# Side-chain replacements in a minibinder against a Bacillus DUF3221 protein

A proline flanked by acidic residues marked the modelled binding site on the target, a DUF3221 domain-containing protein from Bacillus sp. FJAT-22090. A helical minibinder of 75 residues lay against this loop and the neighbouring strands. All structures and outcomes were computed predictions, untested by experiment.

Target sequence: MKKISWMKRFVITLLITLFALSGCNPFNSNDIEGSIYKIGENSIKIEVFGDDPEAEYPAYEIFINDDTVFEGTKDGFGELEVGDNVEVWVENKEADEKIAKKISVFVINS

Starting binder sequence: SLAALLALLNKKNNTSEDVQRIIRAFSRSQSAELRDLAARTARKLKEVDQIQDLDVRRYFYQRLAQIMKKAFAAQ

On binder helix 3, L37, R40, R43 and K44 met the target loop along D52, P53 and E54. Helix 4 touched the same loop, crossed the target's strands near E47 and G83, and reached its C-terminal tail at I108. Each variant was made from the baseline, the best design up to that point, and compared with it. All replacements were in the binder.

## The acidic loop and adjoining strands

The first variant combined L to V at position 37 with Y to Q at position 59. L37 had rested on target P53, while Y59 had covered target S35, Y37, E47 and V82 and hydrogen-bonded to E47. Predicted affinity fell sharply, and no reliable complex emerged. Both smaller side chains may have buried less surface, but their effects could not be separated.

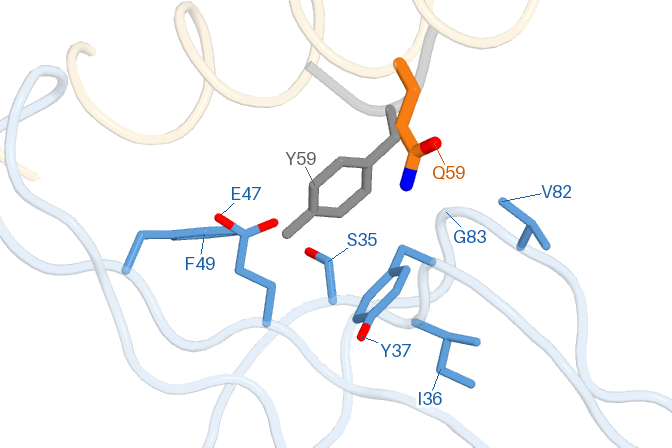
Y to Q at position 59, with the old side chain in gray, the new one in orange and target residues, including S35, Y37, E47 and V82, in blue. These views use one predicted model apiece and draw its polar contacts as dashes; a bond that most other predictions lack is treated as absent in the text.

T to A at position 41 was paired with F to Y at position 60. T41 had grazed target P53, and F60 had made no lasting contact. This variant outperformed the starting design in silico and became the baseline. A41 still grazed the proline, while Y60 lay against target E47 and hydrogen-bonded to it. Binder D53 gained a salt bridge to target K38 and binder K70 reached target D51, although binder R40, K44 and Y59 lost some packing. A more polar ring may have suited the acidic surroundings, but neither replacement could be credited alone.

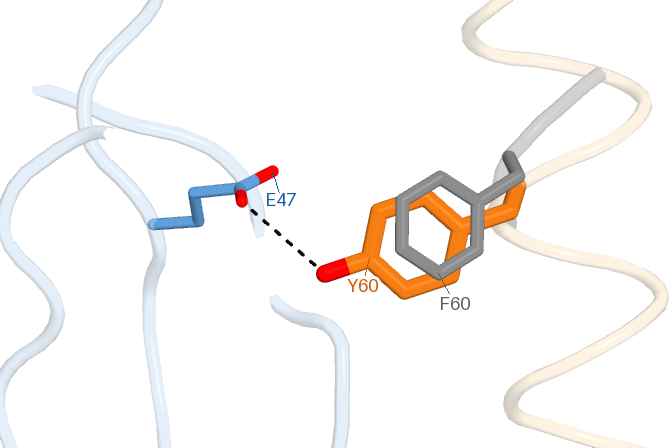
F to Y at position 60, beside target E47.

Next came D to Y at position 53, in a binder loop, and L to M at position 64, on helix 4. The aspartate had paired with target K38, and the leucine had leaned on target P53. Predicted binding was greatly reduced, and the binder could not be placed with confidence. Loss of the charge pair or a poorer fit at the proline could have been responsible.

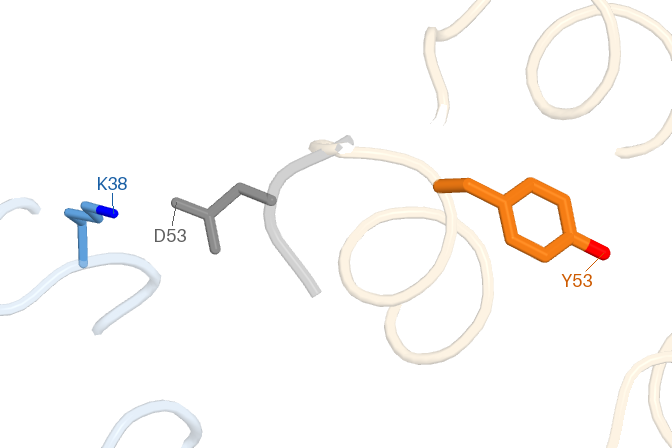
D to Y at position 53 near target K38, with the variant overlaid on the baseline pose.

N to H at position 10, on helix 1, accompanied R to L at position 63, on helix 4. In the baseline, N10 had no regular partner and R63 only brushed target G50. The variant was predicted to bind worse. H10 remained unengaged, L63 just reached target E47, and binder Y59 lost its contact with target I36 and its hydrogen bond to E47. Removing a positive charge near the acidic surface may have shifted helix 4.

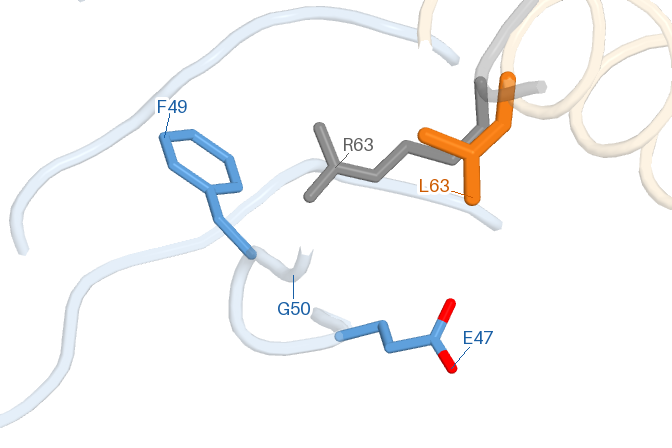
R to L at position 63, with target E47, F49 and G50.

Another variant carried R to E at position 40 and I to L at position 67. R40 had formed a salt bridge with target D52 and lain along E54, while I67 had sat against target D51 and P53. Predicted affinity decreased steeply, leaving no dependable pose. Repulsion between glutamate and the acidic loop was plausible, though leucine's different branching could also have mattered.

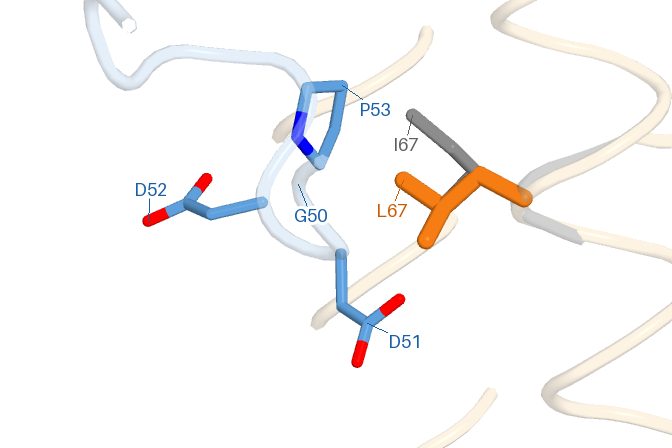
I to L at position 67, superimposed on the baseline pose beside target G50 through P53.

A to R at position 41 was tested with Y to W at position 60. A41 had skimmed target P53, and Y60 had hydrogen-bonded to target E47. The pair underperformed badly in silico and gave no trustworthy arrangement. Both side chains grew, which suggested crowding at one site or both.

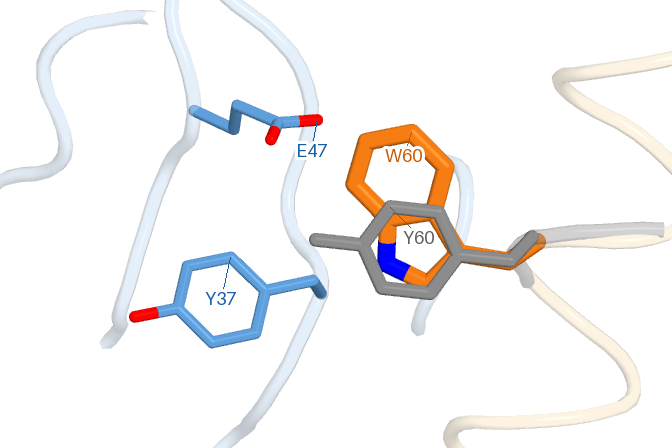
Y to W at position 60, laid onto the baseline pose near target Y37 and E47.

Two arginines were then replaced, R to Y at position 40 and R to S at position 63. The former had engaged target D52 and E54, and the latter had lightly touched target G50. This variant was predicted to bind far worse, with its placement uncertain. Withdrawing two positive charges probably weakened the attraction to the acidic site.

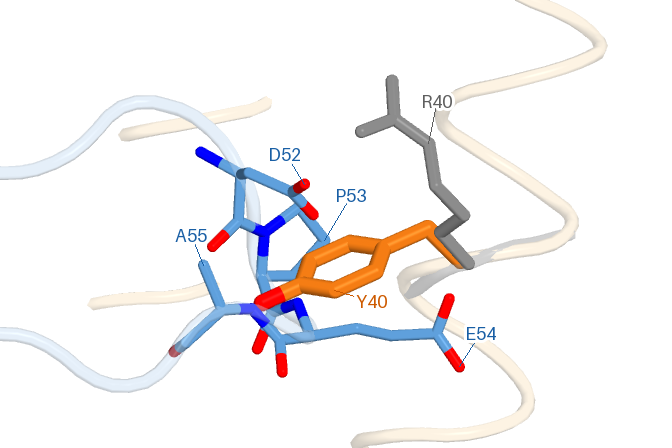
R to Y at position 40, overlaid on the baseline pose with target D52 through A55.

## Helix 4 and the charged face of helix 3

A to V at position 65 altered a helix 4 residue with no persistent target contact. Predicted binding was essentially unchanged, and the baseline was kept. Valine found no partner either, while binder R40 gained contact with target P53 and binder L64 lost it. The position apparently had room for a little extra bulk.

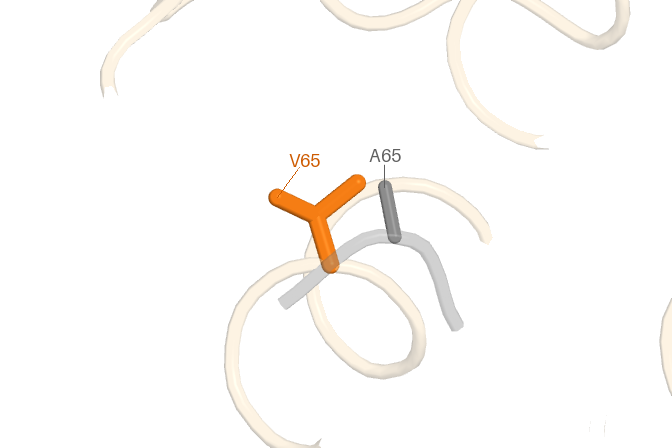
A to V at position 65, with no target residue near enough to draw.

D to E at position 53 was combined with R to H at position 63. Binder D53 had paired with target K38, and R63 had grazed target G50. Predicted affinity fell a long way. E53 scarcely reached K38, H63 still grazed G50, binder Y59 lost target I36 and its hydrogen bond to E47, and binder L64 left target P53. Helix 4 seemed less well seated, whether through the longer acid or the shorter, largely neutral histidine.

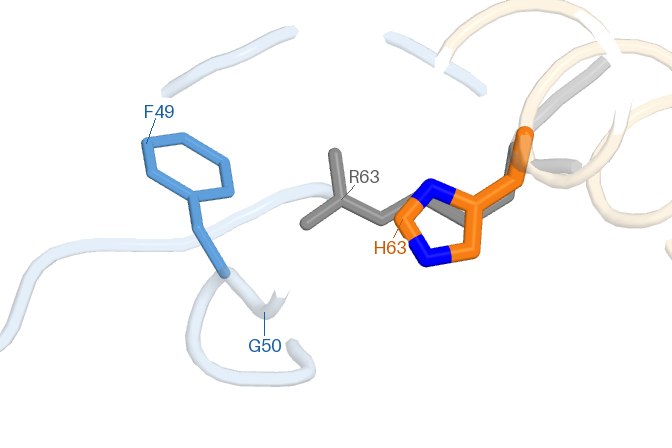
R to H at position 63, near target F49 and G50.

R to E at position 40 was then made alone, reversing the charge that had faced target D52 and E54. Predicted binding was severely reduced, and no credible complex formed. This replacement was therefore damaging by itself, most likely because it set a carboxylate against two others.

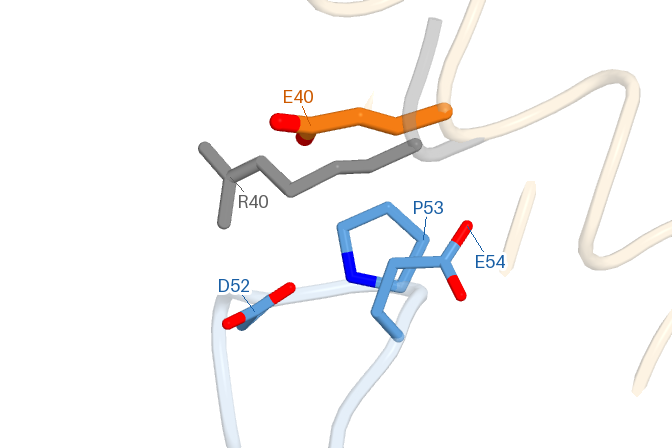
R to E at position 40, facing target D52, P53 and E54.

N to Q at position 10 came with K to I at position 44. N10 had lacked a stable contact, whereas K44 had lain over target P53. The variant underperformed by a wide margin in silico and could not be reliably positioned. Position 44 was the likelier cause, since isoleucine lacked both the reach of lysine and its charge.

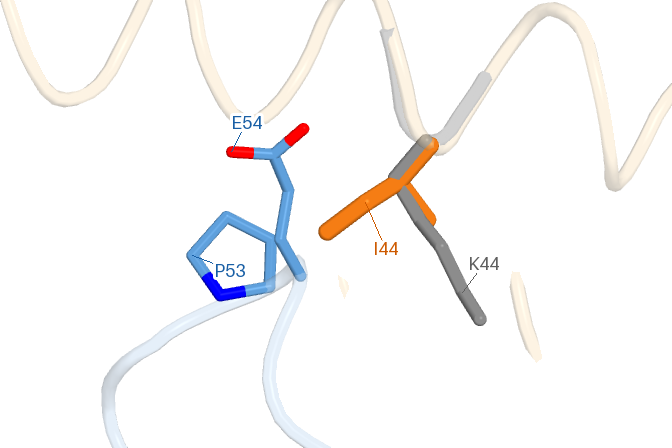
K to I at position 44, superimposed on the baseline pose by target P53 and E54.

R to L at position 63 returned, now with I to Y at position 67. R63 had bordered target G50, and I67 had covered target D51 and P53. Predicted affinity decreased greatly, and the pose was unresolved. The loss exceeded that of the earlier L63 variant, hinting that tyrosine was too bulky against the loop.

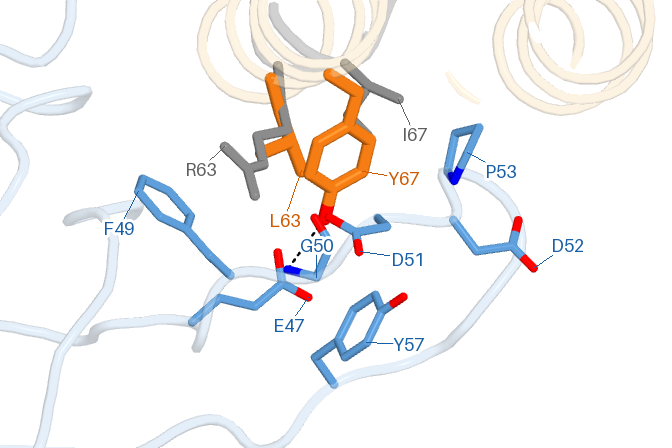
I to Y at position 67 and R to L at position 63, with target E47, F49 through P53, and Y57.

R to I at position 63 changed only the residue that had brushed target G50. The variant was predicted to bind much worse and yielded no convincing pose. So faint a contact did not explain the loss, although arginine may have supplied longer-range attraction to the target's acidic groups.

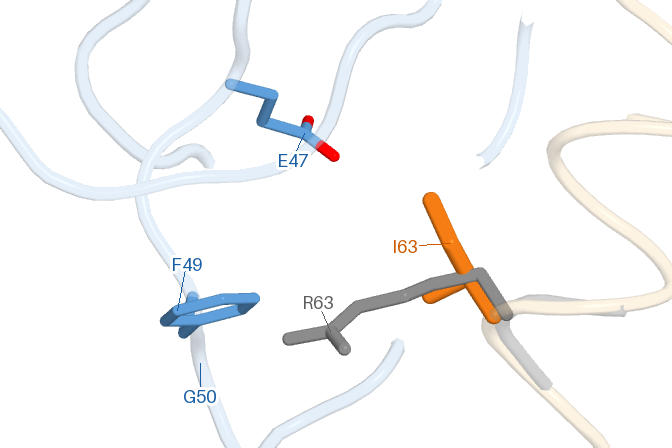
R to I at position 63, laid onto the baseline pose near target E47, F49 and G50.

The same replacement, R to I at position 63, was joined by A to W at position 41. The old residues had lightly touched target G50 and P53, respectively. Predicted binding was again far below the baseline, with no secure placement. Tryptophan brought no evident rescue, and its own effect remained unknown.

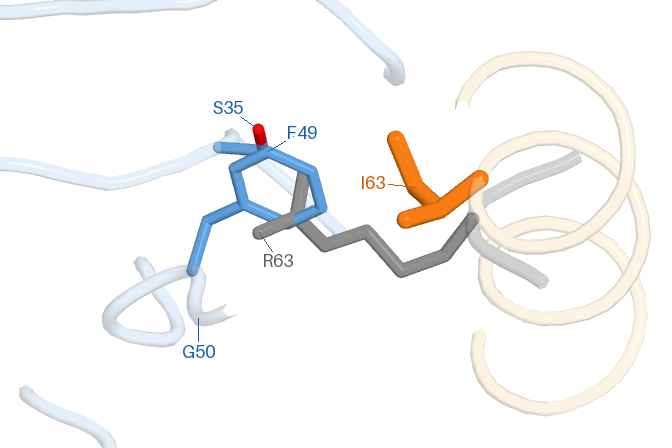
R to I at position 63, with target S35, F49 and G50.

R to K at position 40 exchanged one basic residue for another opposite target D52 and E54. Predicted affinity held roughly level, and arginine stayed in the baseline. Lysine preserved the salt bridge to D52 and rested on target P53 and E54. Set beside the glutamate result, this suggested that positive charge mattered more than the group carrying it.

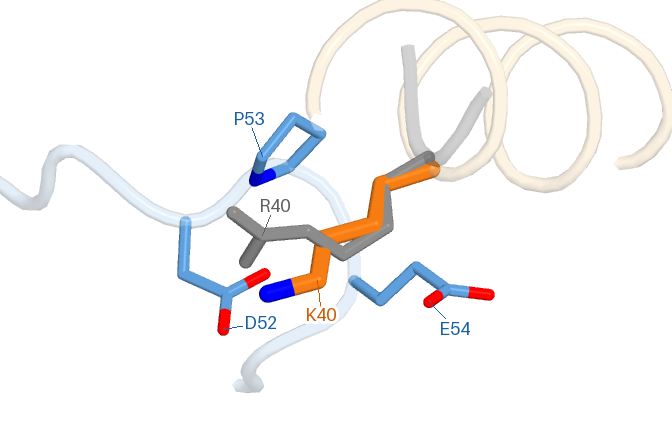
R to K at position 40, against target D52, P53 and E54.

## The strands and the target's tail

Y to H at position 60 replaced the ring that had touched and hydrogen-bonded to target E47. Predicted affinity rose, and this variant became the baseline. H60 itself made no sustained contact, but binder R63 now lay against E47, and binder R40 and K44 regained target P53 and E54, respectively. The salt bridge from binder D53 to target K38 disappeared, as did the packing of binder K70 against target D51. The smaller polar ring may have let its neighbours settle, and tyrosine's hydrogen bond was evidently dispensable.

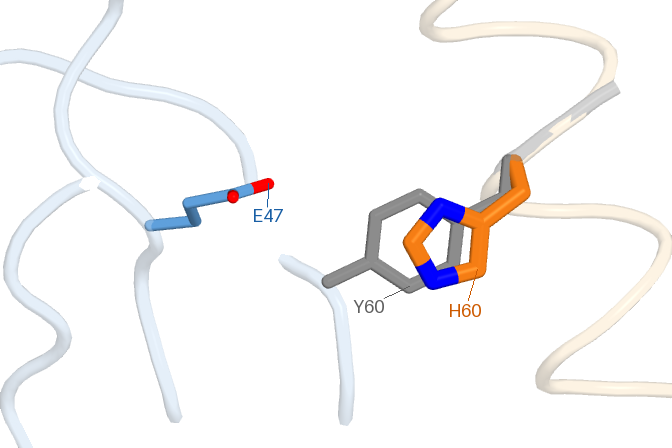
Y to H at position 60, near target E47.

L to K at position 64 and A to K at position 73 changed residues that had contacted target P53 and S110, respectively. The variant underperformed in silico. Both lysines kept those contacts, and K64 added a hydrogen bond to the P53 backbone. Other gains included a salt bridge from binder K44 to target E56. However, binder R63 lost its packing and salt bridge with target E47 and its own hydrogen bond to the P53 backbone, which may have outweighed the additions.

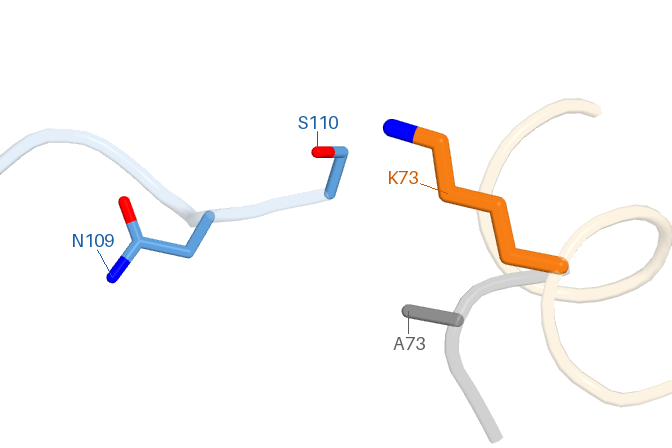
A to K at position 73, beside target N109 and S110.

Q to M at position 62 replaced a glutamine that had rested on target G83. Predicted binding was about the same, so the baseline stood. Methionine extended onto target V82 as well, and binder N10 hydrogen-bonded to target S110. Meanwhile, binder K12 approached the like-charged target K74, and binder R63 lost packing against target E47. Gains and losses may have cancelled.

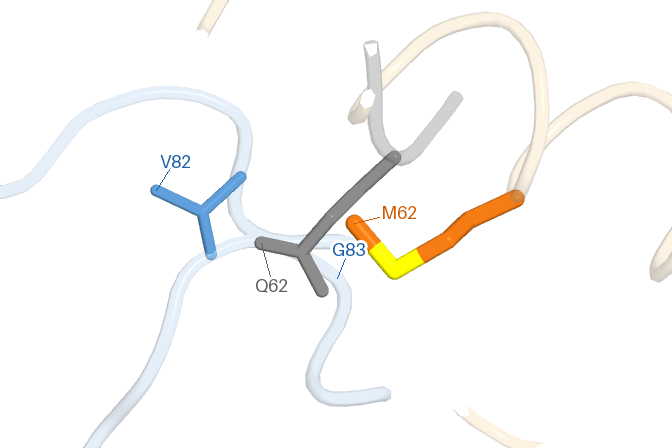
Q to M at position 62, over target V82 and G83.

Q to M at position 62 was repeated together with Q to N at position 66. Q62 had touched target G83, and Q66 had hydrogen-bonded to target N85. Predicted affinity increased, and both replacements were kept. M62 again covered target V82 and G83, while N66 retained the hydrogen bond and added contact with target I108. Binder K70 lost a salt bridge to target D51. Because methionine alone had been neutral, the gain pointed to asparagine, at least alongside M62. Its shorter side chain may have allowed a closer fit.

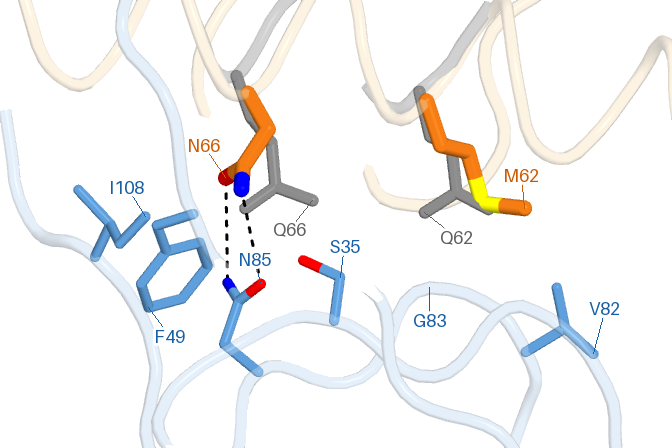
Q to N at position 66 and Q to M at position 62, with target residues including V82, G83, N85 and I108.

## The whole interface

This last variant was the best overall and was predicted to bind far better than the starting design, with a confidently modelled interface. It differed from the start by T to A at position 41, F to H at position 60, Q to M at position 62 and Q to N at position 66.

Final binder sequence: SLAALLALLNKKNNTSEDVQRIIRAFSRSQSAELRDLAARAARKLKEVDQIQDLDVRRYHYMRLANIMKKAFAAQ

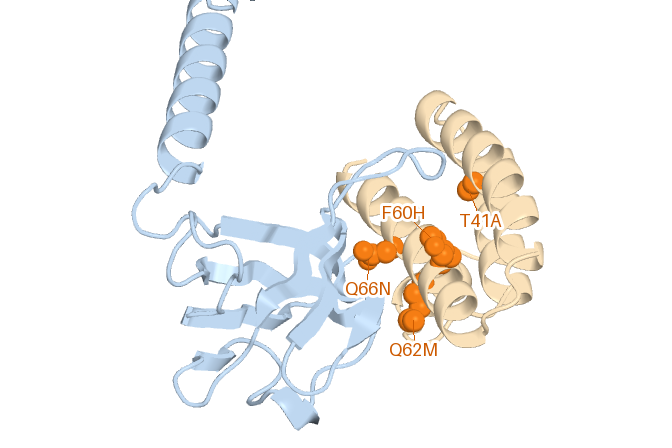
The final complex, with the target in pale blue, the binder in pale orange and the side chains that differ from the start as orange spheres.

The predictions favored long, basic side chains facing the target's acidic surface. Binder position 40 accepted arginine or lysine opposite target D52, with binder R43 and K44 alongside target E54. Position 63 did best as arginine, which finally paired with target E47 and hydrogen-bonded to the backbone of target P53 and A55.

Around those charges, the favored design kept aliphatic L37 and I67 against target P53 and aromatic Y59 across the strands, although these were only ever replaced in paired variants. Binder K69 and K70 lay along the target's tail. The predictions also preferred a compact polar ring at position 60 and a short amide at position 66, the latter accompanied by methionine at position 62.

The clearest things to avoid were a negative charge at position 40 and loss of arginine at position 63. Less certainly, since the evidence came from paired replacements, the predictions disfavored bulky residues at positions 41, 60 and 67, isoleucine at position 44, and departures from binder D53 and L64.